# Side-chain swaps in a minibinder against a DUF982 domain-containing protein

The target is a DUF982 domain-containing protein, and the sequence studied may represent one domain of it.

Target sequence: MIEINWGQPLSLVMSPAGDVQKFSTIEQVKYWLMKRWPIADEARSTALLQVEAAMDCVVPVDVARHAFVSAARSAGFIPEKPVNYTARQAA

The site centers on a largely nonpolar target loop, C57, V58, V59 and P60, and the preceding helix, which carries Q50, A53 and the acidic D56. The binder is a helical minibinder of 83 residues.

Starting binder sequence: PSRLLSMIISNEGITEAQTAENLNFVIAKWRKKNGPPSDKQLYDVVSDFFSKLLKVAGISEDEHRDELRALVDEWFEMAKRNQ

Predicted complex (target, then binder):
């Protein structure tokens, strides 16, 4: 029953139209990095390694969060504070 | 702190205390699933932990094999004392 605490949900603006995706669990983050990421660069690879290590309890979750934000910026996404539950759908 | 652990700390920006907490958590999780470990099982858990930590830190295990063994031996003995 020991769970990996992702921390506060992370919101990313995913498109120029302002579509927001909220990331609430480390499993969701891993899924998106693996299956739904728009590019395959070094930042994505690093983030996936750090996320997997955090899921194995090898590194603190904060390390994985930082790496994920870096990958998001590299992919052209904009981190947003978790203030908005009324995000628009993609145009 | 060993030279290898110092490299890991520097590369990952973690502390020795955080590393200890994480290893203790991994051991506790293993015990919950499998029951009390044998010495060999505990050693393998500690060894696997540091191998994964080296990988994410970008440190070649082959280039530091003797240092890794020494690090694992040291932390295994500490883990045994905490049983």
């Amino acid at each position: 029953m020991i769970e990996i605490n992702w921390g506060q949900p992370l919101s990313l603006v995913m498109s120029p139209a302002g579509d927001v995706q909220k990331f609430s669990t480390i499993e969701q983050v891993k899924y998106w990095l693996m299956k739904r990421w728009p590019i395959a660069d070094e930042a994505r690879s690093t983030a996936l390694l750090q996320v997997e290590a955090a899921m194995d309890c090898v590194v603190p979750v904060d390390v994985a969060r930082h790496a994920f934000v870096s990958a998001a910026r590299s992919a052209g996404f904009i981190p947003e504070k978790p203030v908005n539950y009324t995000a628009r759908q993609a145009a | 702190p060993s030279r290898l652990l110092s490299m890991i700390i520097s590369n990952e920006g973690i502390t020795e205390a955080q590393t200890a907490e994480n290893l203790n958590f991994v051991i506790a999780k293993w015990r919950k699933k499998n029951g009390p470990p044998s010495d060999k099982q505990l050693y393998d858990v500690v060894s696997d932990f540091f191998s994964k930590l080296l990988k994410v830190a970008g440190i070649s295990e082959d280039e530091h094999r003797d240092e890794l063994r020494a690090l694992v031996d040291e932390w295994f003995e500490m883990a045994k004392r905490n049983q």

All structures and binding outcomes here are computed predictions, not measurements. Each candidate carries one swap in the binder and is compared with the parent, the best design up to that point.

## F49R

The modeled complex suggests that F49R loosens binding relative to the parent. F49, in binder helix 3, rests against target V58, whereas the arginine variant cannot be placed reliably. A charged group is likely a poor substitute for an aromatic ring beside a valine.

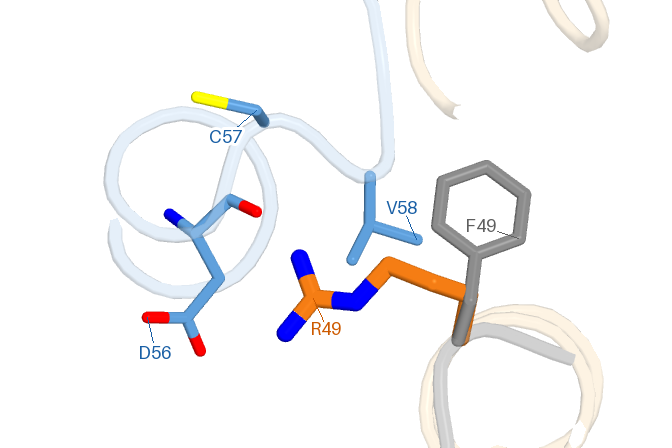
F49R laid onto the parent's pose, with the old side chain in gray, the new one in orange and target D56, C57 and V58 in blue. Throughout, dashed lines are the polar contacts of just the one model drawn; the discussion ignores those that don't recur across predictions.

## K32F

With K32F on the binder, predicted affinity matches the parent's. K32, in helix 2, only grazes target M1, and phenylalanine finds no lasting partner. The position seems too peripheral for added hydrophobic surface to matter, and lysine stays.

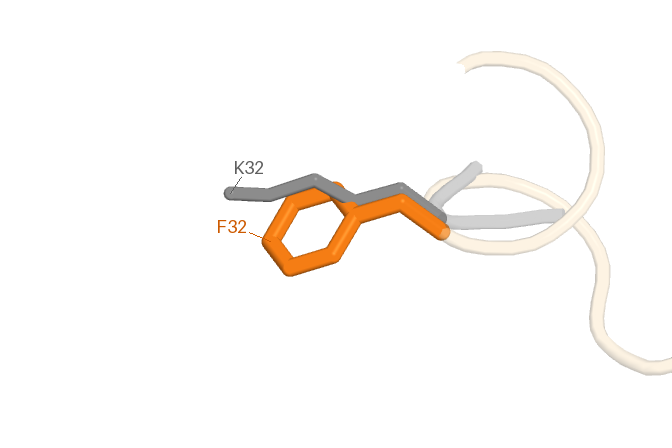
K32F, with the old binder laid onto the new pose and no target residue near enough to draw.

## V26W

The V26W variant's affinity is expected to sink below the parent's. V26, in binder helix 2, lies against target C57, and with tryptophan the binding arrangement becomes uncertain. The large fused ring may be hard to accommodate beside the target loop.

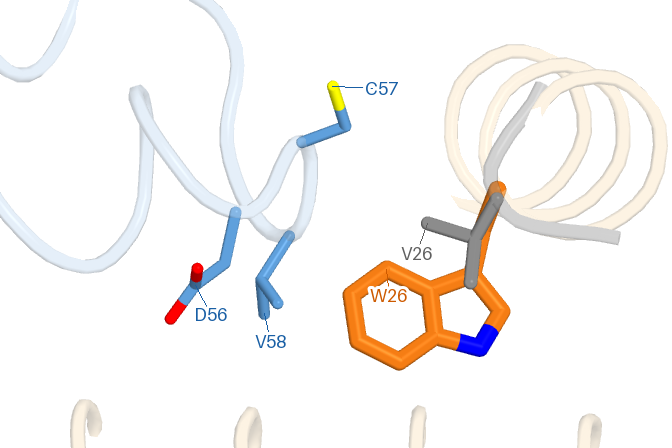
V26W beside target D56, C57 and V58.

## V56I

Modeling indicates that V56I weakens binding. Binder V56, in helix 3, meets A53 on the target helix, but the isoleucine variant has no dependable placement. Both side chains are branched and nonpolar, so the likely difficulty is a lack of room for the extra carbon.

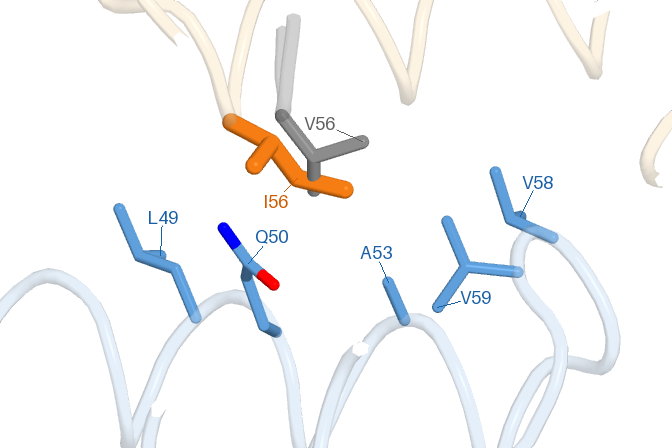
V56I with target L49, Q50, A53, V58 and V59.

## L53F

For L53F, computed affinity decreases relative to the parent. L53 is another helix 3 residue in contact with target V58, and the phenylalanine variant yields no well-defined complex. A rigid, flat ring may fit less well around the valine than leucine's branched tip.

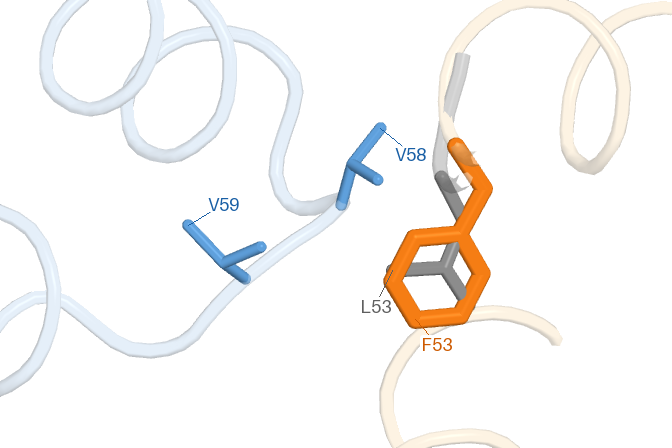
L53F near target V58 and V59.

## L53N

The L53N variant's predicted affinity falls below the parent's. Asparagine is close to leucine in size but brings a polar amide to the contact with target V58, and the binder's position is left uncertain. Together with L53F, this suggests that the position needs both nonpolar character and a suitable shape.

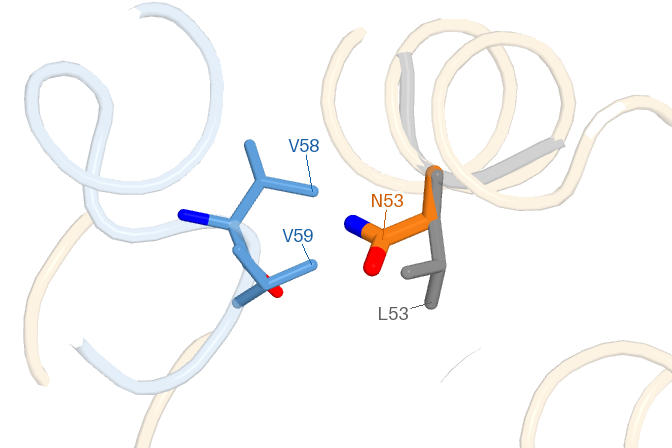
L53N laid onto the parent's pose, with target V58 and V59.

## K52F

In the model, K52F loosens binding to the target. K52, in binder helix 3, does two jobs, forming a salt bridge with target D56 and lying along target V58. The variant has no reliable geometry, but phenylalanine cannot supply the charge pairing, which plausibly accounts for the loss.

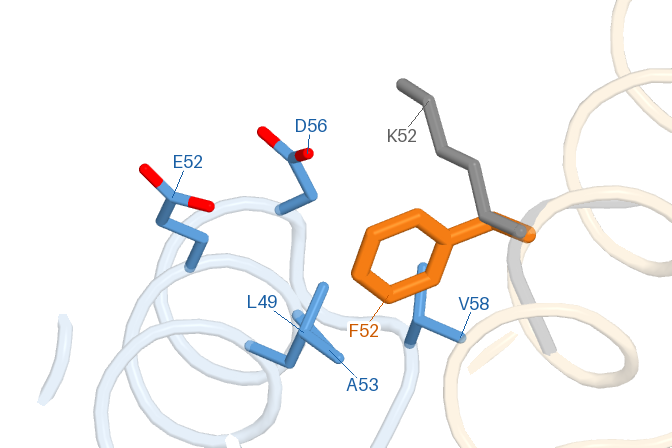
K52F laid onto the parent's pose, with target L49, E52, A53, D56 and V58.

## K29Y

With K29Y, predicted affinity is lower than the parent's. K29, in binder helix 2, only brushes target I2 and M55, and the tyrosine variant cannot be positioned with confidence. Such light contacts do not explain the result. The starting design remains the parent.

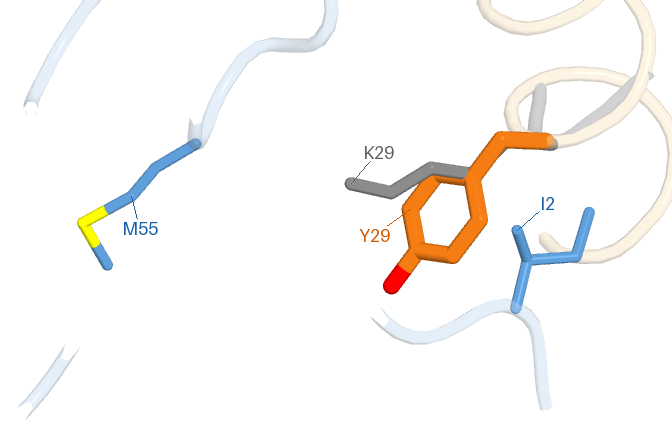
K29Y laid onto the parent's pose, with target I2 and M55.

## E12L

The E12L variant's affinity is expected to rise above the parent's. E12, in binder helix 1, forms a hydrogen bond with target Q50. Leucine gives up that bond and sits lightly against target Q50, V59 and V63. A compact nonpolar group may suit the two valines better than a carboxylate, which is costly to shield from water. E12L is carried forward.

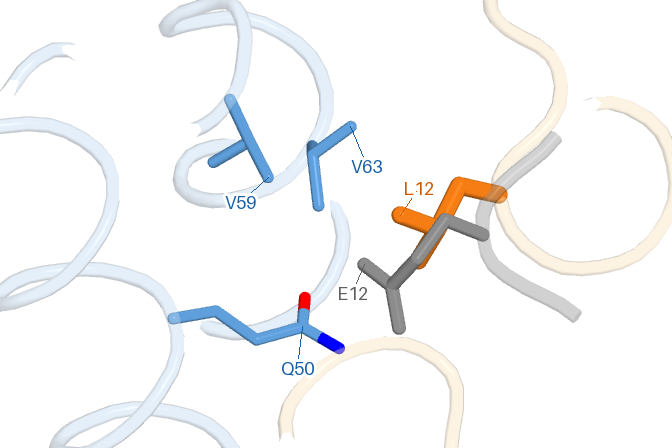
E12L with target Q50, V59 and V63.

## L12H

The modeled complex suggests that L12H binds more weakly than the new parent. Leucine's light contacts with target Q50, V59 and V63 give way to an uncertain arrangement. Histidine restores polarity and adds a rigid ring, either of which could be unwelcome here.

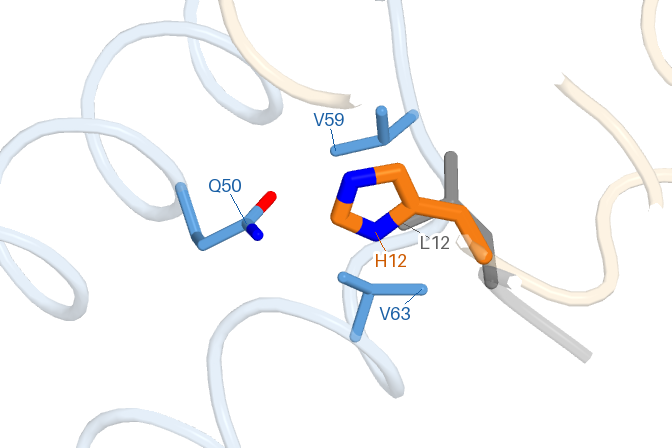
L12H with target Q50, V59 and V63.

## L12Y

For L12Y, computed affinity drops far below the parent's. Where leucine skims target Q50, V59 and V63, tyrosine gives no trustworthy placement. A loss larger than histidine's is consistent with limited room for a bulky ring.

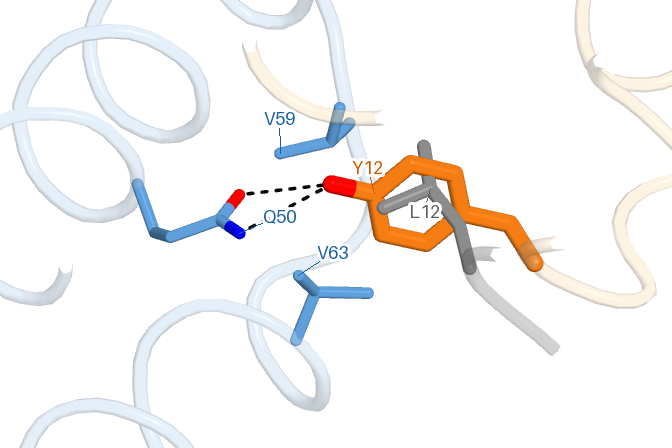
L12Y with target Q50, V59 and V63.

## Q18E

The Q18E variant's predicted affinity exceeds the parent's. At this position in binder helix 2, glutamine and glutamate both rest on target P60. The new negative charge also lies near target D62, normally an unfavorable pairing, so these contacts do not account for the gain. Q18E joins E12L in the parent.

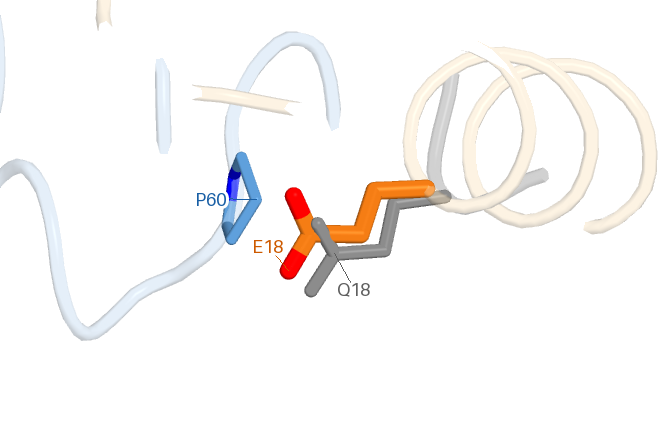
Q18E beside target P60.

## L12F

Modeling indicates that L12F greatly loosens binding. Leucine's glancing contacts with target Q50, V59 and V63 are again replaced by a poorly defined complex. Phenylalanine lacks tyrosine's hydroxyl yet also fares badly, which points to ring size or shape as the shared problem. L12 stays.

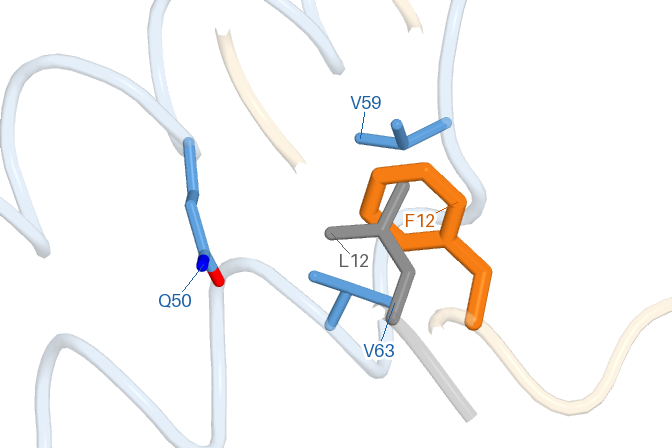
L12F with target Q50, V59 and V63.

## F25M

With F25M on the binder, predicted affinity increases over the parent. This helix 2 position lies against target C57 both before and after the swap. Since the partner is unchanged, the gain may reflect a better fit, with flexible methionine adapting to the cysteine more readily than a ring can. F25M is carried forward.

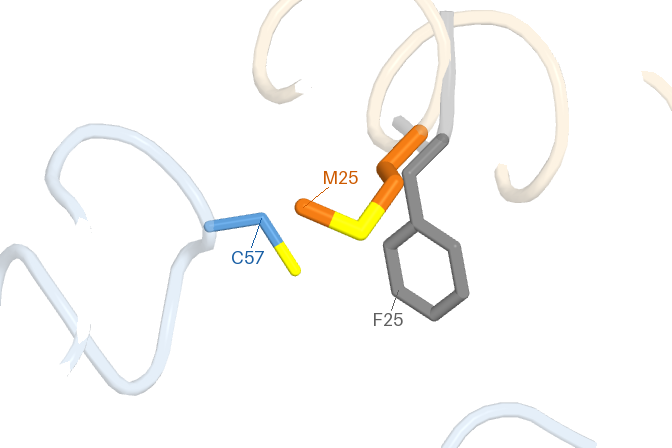
F25M beside target C57.

## F49W

The F49W variant's affinity is expected to sink far below the parent's. Tryptophan keeps the contact with target V58 and adds a hydrogen bond to the backbone of target C57. Elsewhere, however, binder N22 loses its hydrogen bond to the backbone of target V58. The larger ring may disturb how the loop sits against the binder, at a cost the new bond does not repay. F49 is retained.

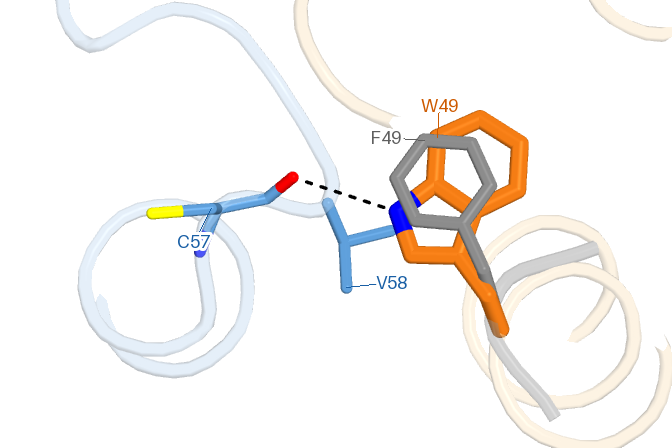
F49W with target C57 and V58.

## K29R

In the model, K29R leaves binding about the same. In the current parent, binder K29 rests against target I2, while arginine forms hydrogen bonds to the backbone of target I2 and M55. The two long, positively charged side chains appear to offer contacts of similar value, and the swap is not kept.

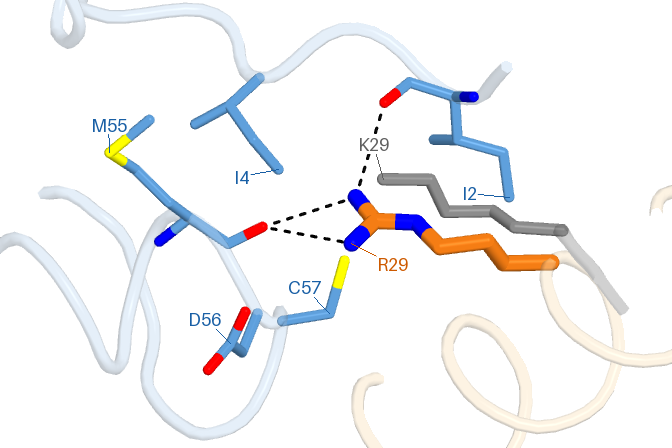
K29R with target I2, I4, M55, D56 and C57.

## V26Y

For V26Y, computed affinity increases relative to the parent. Valine contacts target C57, whereas tyrosine lies against target D56 and V58. Neighboring contacts change too. Binder N22 trades its hydrogen bond to the backbone of target V58 for bonds to the backbone of C57 and V59. Binder K29 leaves target I2 and bonds to the backbone of target D56.

The gain may come from this wider rearrangement as well as from the ring itself. Tryptophan's earlier result suggests that bulk alone is not enough, although that swap was made in a different parent. V26Y is carried forward.

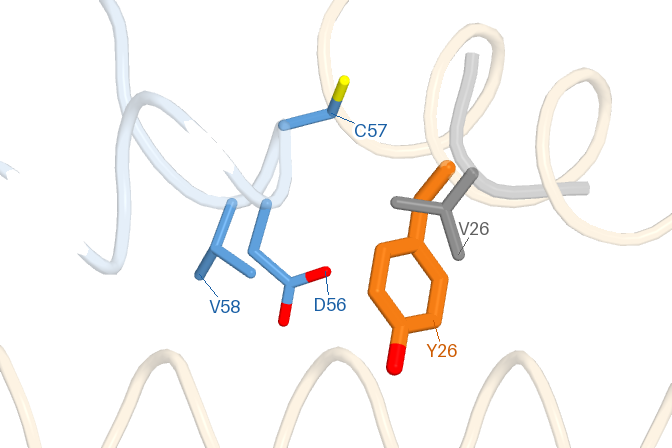
V26Y with target D56, C57 and V58.

## I14Y

The I14Y variant's predicted affinity stays level with the parent's. I14, in a binder loop, contacts target P60, and tyrosine keeps that contact while also reaching target V63. There appears to be room for a ring here, but no clear reward for it, so isoleucine stays.

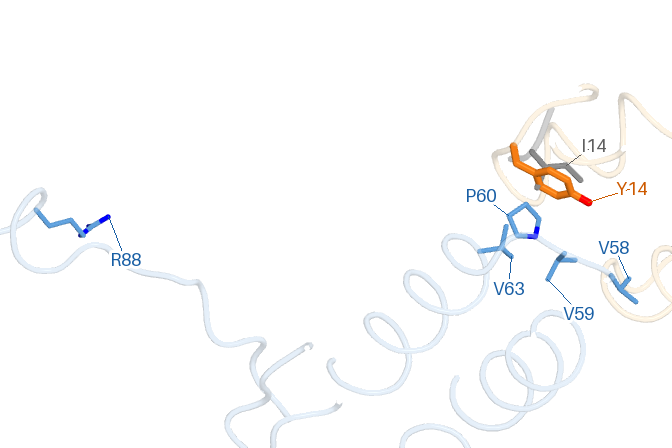
I14Y with target V58, V59, P60, V63 and R88.

## M25L

The modeled complex suggests that M25L does not appreciably change binding. Leucine sits against target C57 as methionine does, consistent with a preference for a medium-sized nonpolar side chain without a ring. The parent keeps methionine.

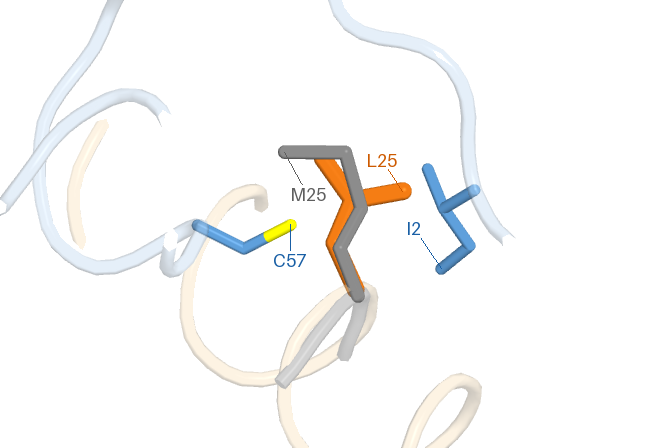
M25L with target I2 and C57.

## The design with E12L, Q18E, F25M and V26Y

The best design overall combines E12L, Q18E, F25M and V26Y. Its predicted binding ranks far above that of the starting design, and its interface is modeled with confidence.

Final binder sequence: PSRLLSMIISNLGITEAETAENLNMYIAKWRKKNGPPSDKQLYDVVSDFFSKLLKVAGISEDEHRDELRALVDEWFEMAKRNQ

In this complex, binder E18 rests on target P60 and also forms a salt bridge with target R88. That pairing is not among the contacts seen when Q18E is introduced, so it is only a tentative explanation for that swap's benefit.

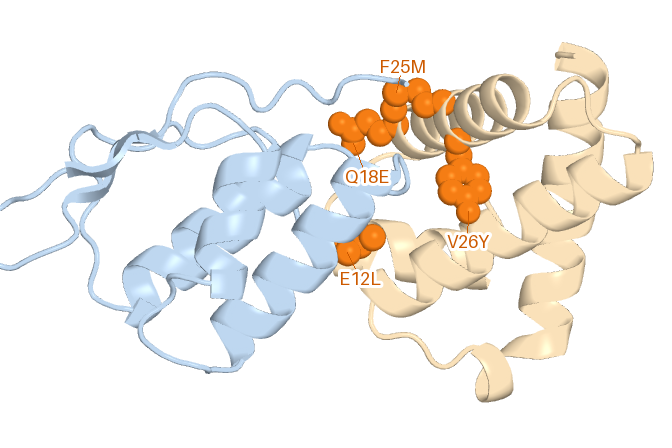
The whole final complex, with the target in pale blue, the binder in pale orange and the side chains that differ from the start as orange spheres.

## What this target wants from a binder

The predictions favor a close, mostly nonpolar fit around the target loop from C57 to P60. Target V58 is the center, surrounded by binder N22, Y26, F49, K52 and L53. Among the residues tried, tyrosine is preferred at binder position 26, phenylalanine at 49 and leucine at 53. Methionine or leucine at 25 suits target C57, valine at 56 suits target A53, and isoleucine or tyrosine at 14 covers target P60. Leucine is favored at 12 even though its contacts are light.

Polar contacts frame this patch. Binder N22, which is never varied, forms hydrogen bonds to the target loop's backbone. Binder lysines at 29 and 52 pair with target D56, and glutamate at 18 pairs with target R88. Arginine is also tolerated at 29, at least in a parent without V26Y.

The predictions disfavor rings at binder positions 12 and 53, tryptophan at 26 or 49, and even the small enlargement to isoleucine at 56. They also argue against arginine at 49, asparagine at 53 and aromatic replacements for the lysines at 29 and 52. Overall, they favor side chains that match the local shape and charge over those that simply add bulk or another hydrogen bond.